# Minibinder variants against a DUF4180 domain-containing protein

The target was a DUF4180 domain-containing protein from Actinomycetes.

Target sequence: MTETLPETRRMGGLQVMLCPSEGSPLREAAEVLGDAFHHGADWVAVPAERLDPDFFRLRTGVAGEFLQKFANYRIRLAVVGDVTRQVSASDAFRDLVRECDRGTQCWFVPGLEALAERLPRA

Starting binder sequence: PRSEREVSEAILEEVRKFRRGFDRLKRPFEEFIRRGEPVDVKDVVDFIAQMLDAFLKSLAHILKEAEQ

A model of the two together, with the target as the first chain:
């Protein structure tokens, strides 16, 4: 039996848990938040390709509930990767990305280097 | 291979890590209760189950390395 531990990385003074790109599509924040608590994560970085496609279709409620759980449990979310297609396809998703980028609870970043540059320095 | 002392210290650190994670989960949970807000019991159970699974996987990894 393969025992795989999630990768974590410190970025500045913060602990970031890195979700792998491989795996079943994520629909619920509860699928990752327990691991985040165990690993002391301040941020969880989720590759955009790991998210269920319904996340990007706002009328499904998937993104809203996902983000609400992260906010409720005080763990921040970074969606990592190219979401240009999803932004172009949906005005609602584009507006969500813009609103998130004005805050500190959820960011959409092209890569982990961009996340690291945006996080506060230790 | 790791000595018994080194294995014990690694296990203790995992216990401390688990405790810190549980304290972090507990804090917003207590706040929900204090404010009289409904608590989603399924979330709490799911988070605890995930934390236990992660903890047990970490312990198994420590023991596996000790056998090498």

Nothing was measured at the bench; all structures and effects on binding are a model's predictions.

## Round 1: M51H

M51H, in the binder's second helix, gave a poorer predicted binder than the starting design. The methionine had rested against target G34 and F37, whereas the histidine variant could not be placed reliably on the target. A glycine and a phenylalanine offer a largely nonpolar surface, which probably suited a flexible, greasy chain better than a polar ring. The starting design remained the current lead.

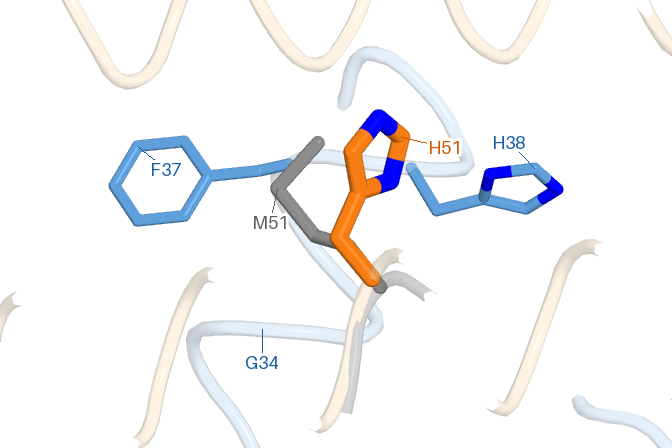
M51H beside target G34, F37 and H38, with the old side chain in gray, the new one in orange and target residues in blue. In every panel, a dashed line is a polar contact in that particular model; the text counts only contacts that most of the models share.

## Round 2: K64R

K64R, near the end of helix 2, left predicted affinity about the same. Neither lysine nor arginine held a lasting contact with the target, so exchanging one positive side chain for another apparently mattered little. A hydrogen bond appeared elsewhere, between binder E14 and target H38, without evident benefit. K64 was kept.

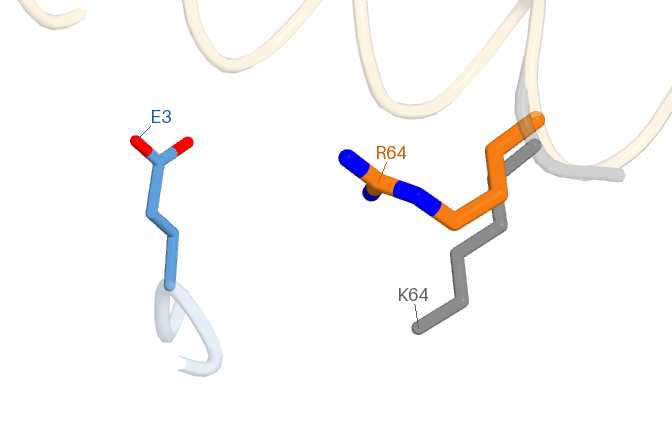
K64R with target E3.

## Round 3: F47S

F47S, in helix 2, was expected to reduce affinity sharply. The phenylalanine had covered a hydrophobic patch formed by target A30, L33, F37 and Y73, and with serine the model found no dependable binding arrangement. A short hydroxyl side chain could hardly fill the space left by the ring, which suggested that F47 was a central anchor. The replacement was dropped.

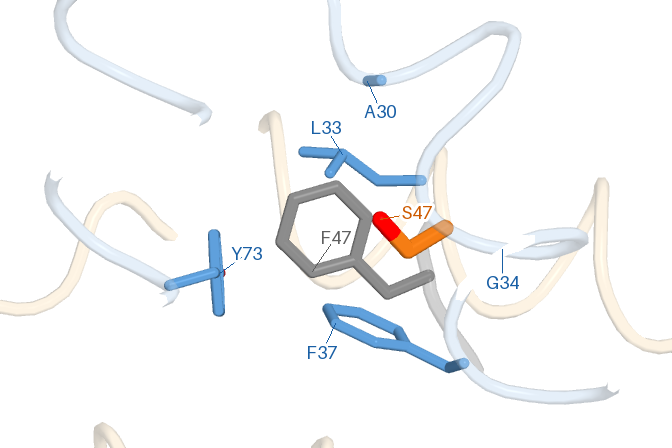
F47S among target A30, L33, G34, F37 and Y73.

## Round 4: P28I

P28I, in helix 1, produced a better predicted binder. Proline had leaned only on target Y73, while isoleucine reached target F37 as well. Its branched hydrocarbon chain seemed a good size for this aromatic surface, and removing proline may also have steadied the helix by restoring a backbone hydrogen-bond donor.

Nearby, binder R24 traded a hydrogen bond to the backbone of target G40 for one to that of target R74, and settled against target I75. Binder D40 also gained a salt bridge to target K69. The P28I variant became the current lead.

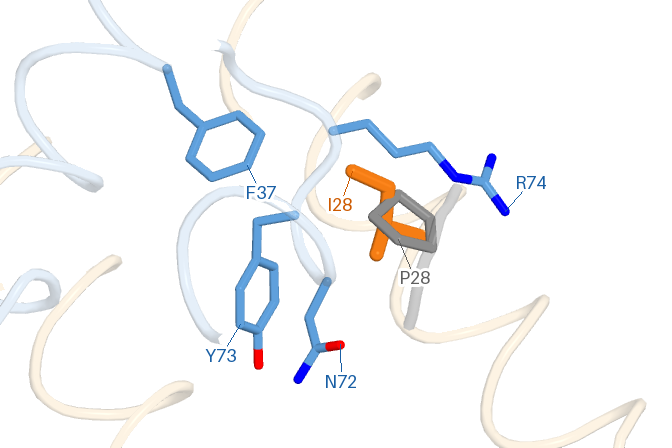
P28I with target F37, N72, Y73 and R74.

## Round 5: V44L

V44L, in helix 2, was expected to enhance affinity over the current lead. Neither side chain touched the target consistently, so direct contacts did not explain the gain. Leucine favors helices more than valine does, and it may have improved the binder's own fold.

Elsewhere, binder K17 came to lie against target H39, while packing was lost between binder R24 and target I75, binder L25 and target Y73, and binder Q50 and target E31. The replacement was carried forward, making P28I+V44L the current lead.

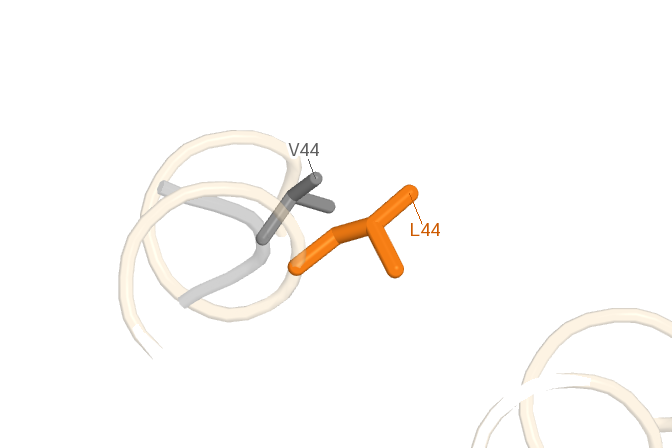
V44L, with no target residue near enough to be drawn.

## Round 6: M51S

With M51S, the design became a poorer predicted binder. In the current lead, the methionine lay across target G34, F37 and H38; serine only grazed G34 and H38 and fell short of F37. Binder Q50 also lost its hydrogen bond to the backbone of target D35. Together with the histidine result, this pointed to a need for a long nonpolar side chain, and M51 stayed.

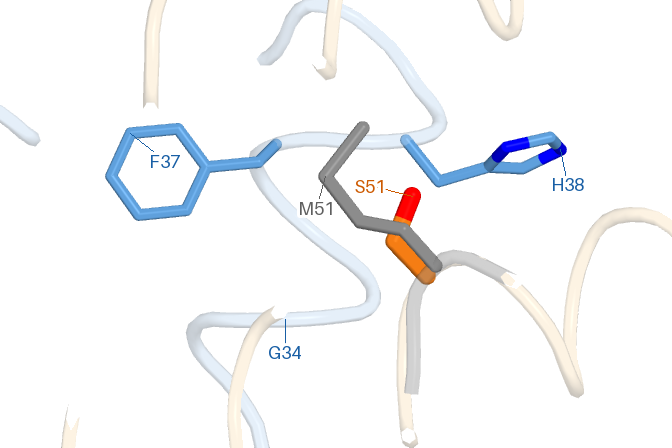
M51S next to target G34, F37 and H38.

## Round 7: D43N

D43N, early in helix 2, made a far poorer predicted binder. Aspartate had formed a salt bridge with target K69 and a hydrogen bond to target Y73, and had packed against both. Asparagine kept the hydrogen bond and still touched K69, but lost the salt bridge and the packing with Y73. The bridge from binder D40 to the same lysine disappeared too. Since aspartate and asparagine are close in shape, the missing negative charge was the likeliest cause.

Farther away, binder K17 and Q50 lost contacts with target H38 and G34, respectively. New contacts from binder E14, L25 and A54 did not compensate, and D43 was retained.

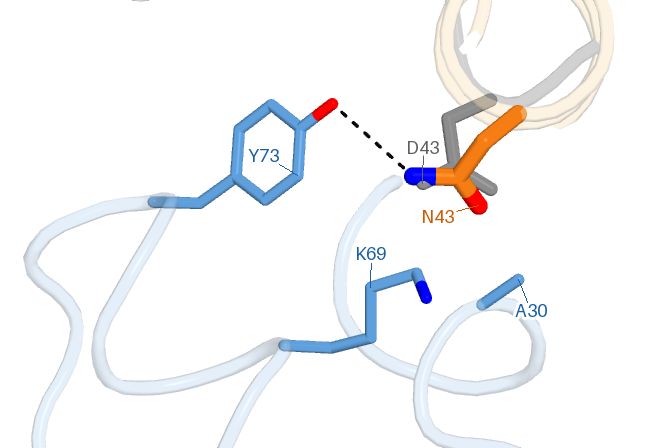
D43N with target A30, K69 and Y73.

## Round 8: Q50G

Q50G, in the middle of helix 2, was expected to enhance affinity. Glutamine had hydrogen-bonded to the backbone of target A30, G34 and D35 and rested on G34, whereas glycine only skimmed G34 and D35. Burying a polar amide costs favorable interactions with water, so those bonds may have been worth little, and removing the side chain may have let the helices settle together more comfortably.

The surrounding contacts did shift. Binder E14 gained a hydrogen bond to target H38, binder L25 met target Y73, and binder A54 met target D35. Meanwhile, binder F47 drew away from target G34 and F37, and binder M51 from target H38. P28I+V44L+Q50G became the current lead.

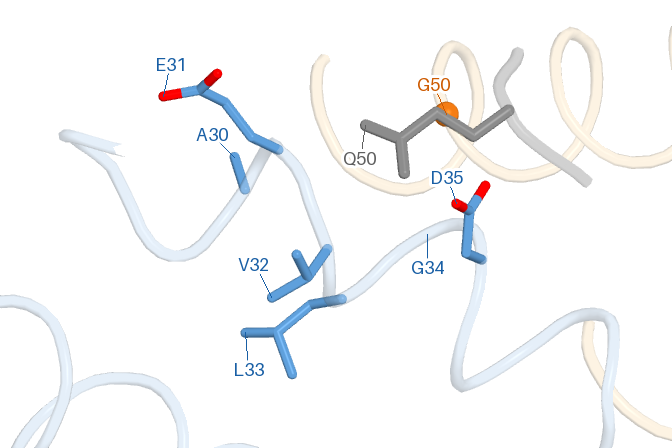
Q50G alongside the target stretch from A30 to D35.

## Round 9: K64Q

Predicted affinity was essentially unchanged by K64Q. Glutamine, like lysine, formed no persistent contact with the target, so the positive charge at this end of helix 2 appeared dispensable. The replacement was not adopted.

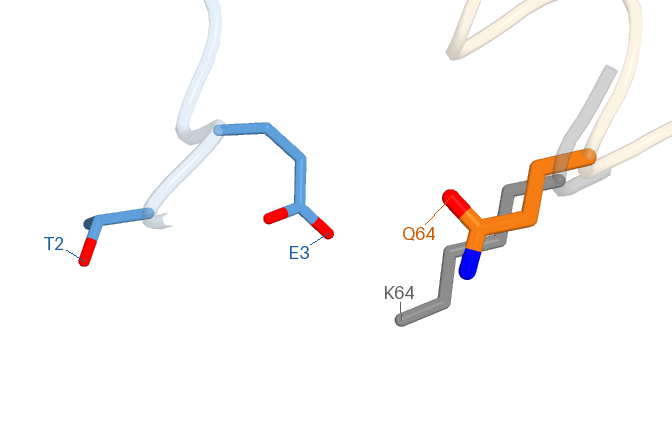
K64Q with target T2 and E3.

## Round 10: A10E

A10E, in helix 1, made neither a better nor a poorer predicted binder. Neither alanine nor glutamate engaged the target in a sustained way, and the added length and charge were presumably tolerated because they lay outside the interface. The current lead kept A10.

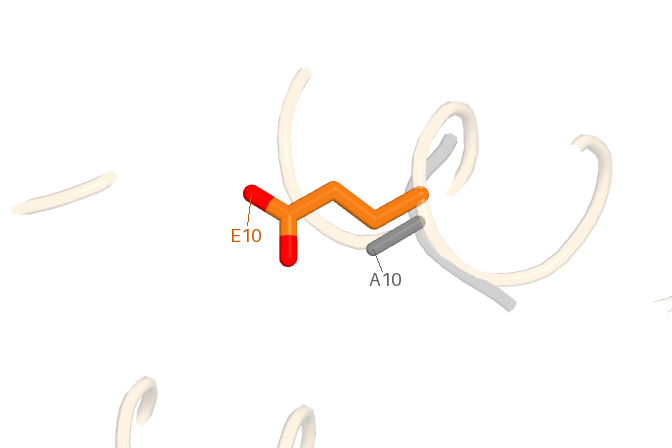
A10E, with no target residue close enough to appear.

## Round 11: G21A

G21A, in helix 1, was expected to reduce affinity greatly. Glycine had only brushed target F37, while the added methyl group pressed against it. Binder F47 regained contact with target G34 and F37, but binder D40 lost its salt bridge to target K69, and binder D43 lost its hydrogen bond and packing with target Y73.

A plausible reading was that target F37 needed the space glycine left open, so that even a methyl group shifted the binder and disturbed distant polar contacts. G21 stayed.

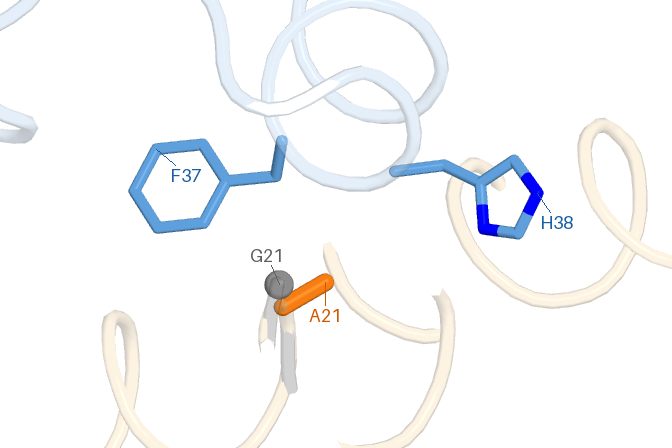
G21A facing target F37 and H38.

## Round 12: K17T

A much poorer predicted binder resulted from K17T, in helix 1. Lysine had lain along target H39 and hydrogen-bonded to it; with threonine, the binder's position on the target was uncertain. Threonine was probably too short to reproduce that interaction, and its branching near the backbone is also less favorable in a helix. The replacement was set aside.

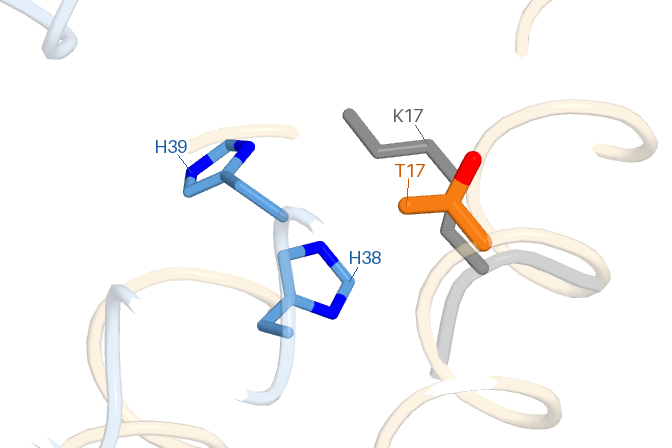
K17T near target H38 and H39, with the variant superimposed on the earlier design's pose.

## Round 13: I28W

I28W was expected to reduce affinity by a wide margin. Isoleucine had fitted against target F37, Y73 and R74, but tryptophan kept only Y73 and R74. Also lost were the hydrogen bond from binder R24 to the backbone of target R74, the packing of binder F32 against target N72, and the salt bridge from binder D40 to target K69. The bulky, rigid indole probably could not sit where isoleucine had and displaced its neighbors. I28 remained in the current lead.

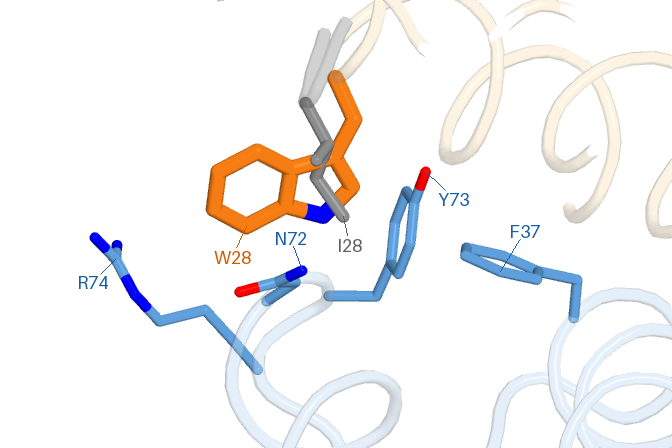
I28W with target F37, N72, Y73 and R74.

## Round 14: S58Y

S58Y, in helix 2, yielded a poorer predicted binder. Serine had made only glancing contact with target L5, H38 and H39. Tyrosine packed against L5 and H39 and hydrogen-bonded to the backbone of target P6. Binder K57 also reached target L5, while binder L25 parted from target Y73.

These changes were mostly gains and did not readily explain the result, although holding the target's N-terminal loop against a large ring may have carried a cost. S58 was kept.

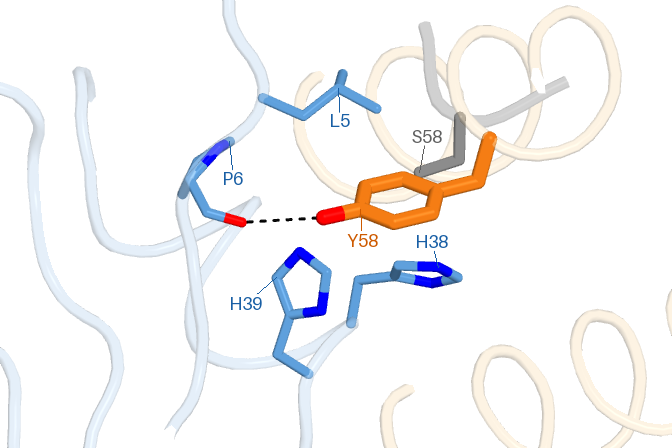
S58Y among target L5, P6, H38 and H39.

## Round 15: K64Y

K64Y had no appreciable effect on expected affinity. Lysine had lacked a stable partner on the target, and tyrosine merely brushed target T2. So light a touch at the edge of the interface probably buried little of the ring, and the current lead stood.

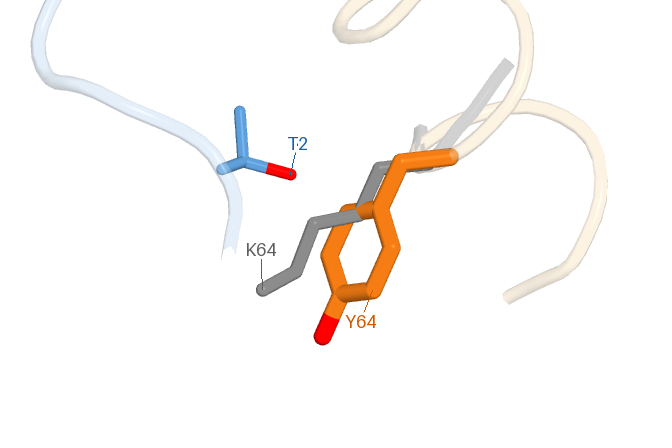
K64Y near target T2.

## Round 16: M51S

M51S, now made in the lead containing Q50G, was again expected to reduce affinity. Methionine's packing against target G34 and F37 gave way to faint contact between serine and target G34 and H38. The preference for methionine therefore held with either glutamine or glycine next door, plausibly because serine could not reach target F37 in either setting. M51 was retained.

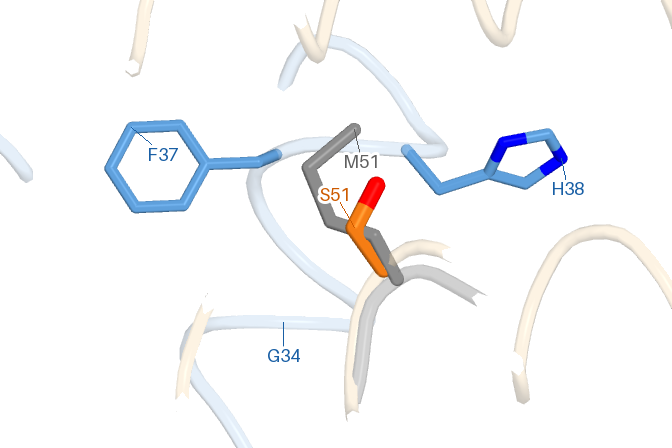
M51S with target G34, F37 and H38.

## Round 17: G21E

G21E left the design a far poorer predicted binder. Glycine had sat in light contact with target F37, and the glutamate variant gave no trustworthy model of the complex. Placing a charge against an aromatic ring may have added a penalty, but alanine had also fared badly, so lack of room was the simpler explanation for both. The replacement was discarded.

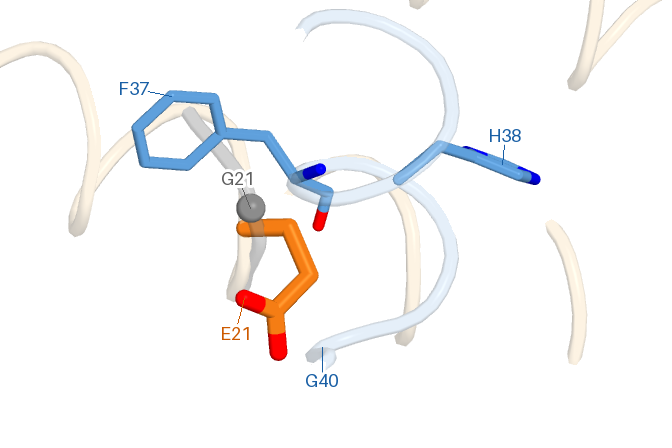
G21E beside target F37, H38 and G40.

## Round 18: K64M

With K64M, predicted affinity stayed roughly level. Methionine packed against target T2, where lysine had made no regular contact, but touching this probably mobile end of the target brought no clear advantage. As with arginine, glutamine and tyrosine at this position, the replacement was not carried forward.

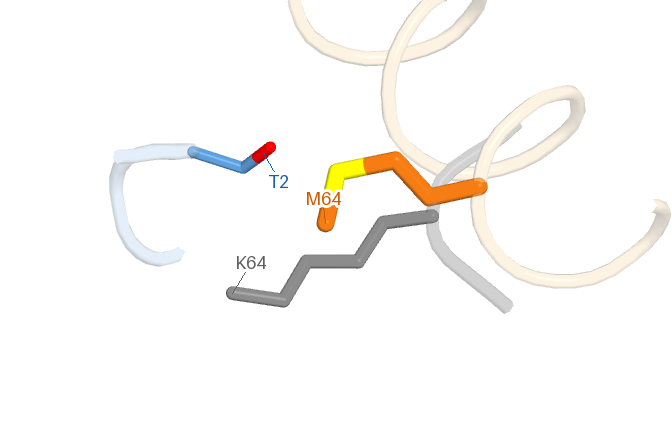
K64M next to target T2.

## P28I+V44L+Q50G

The best design overall carried P28I+V44L+Q50G. It was a far better predicted binder than the starting design, and its interface was modelled with confidence.

Final binder sequence: PRSEREVSEAILEEVRKFRRGFDRLKRIFEEFIRRGEPVDVKDLVDFIAGMLDAFLKSLAHILKEAEQ

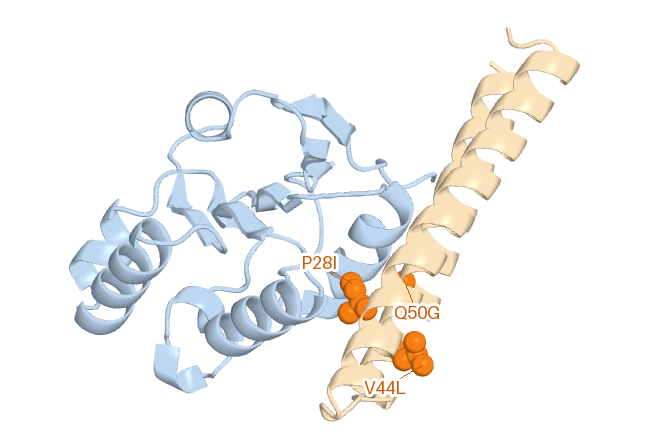
The whole final complex, with the target in pale blue, the binder in pale orange and the side chains changed by P28I+V44L+Q50G as orange spheres.

## What the target wanted from a binder

The predictions favored well-fitted nonpolar side chains over the helical surface formed by target A30, L33, G34, F37 and Y73. On the binder, that meant an aromatic ring at 47, a long flexible chain at 51 and a medium-sized branched one at 28. Serine at 47, serine or histidine at 51, and proline or tryptophan at 28 were all disfavored. Binder L25 and F32 extended this surface, and binder F18 and F55 lay against target H38, although those positions were not varied.

Around that core, the predictions favored a negative charge at binder position 43, paired with target K69, and the long reach of lysine at 17, toward target H39. Neutralizing the former or shortening the latter to threonine was expected to reduce affinity greatly.

Leaving space also mattered in the models. Glycine was preferred at binder position 21, opposite target F37, and at 50, opposite target G34, while serine did better than tyrosine at 58. Added bulk at these sites was best avoided even when it created contacts. Away from direct contact, leucine was favored over valine at binder position 44, whereas the replacements tried at 10 and 64 left predicted affinity about where it was.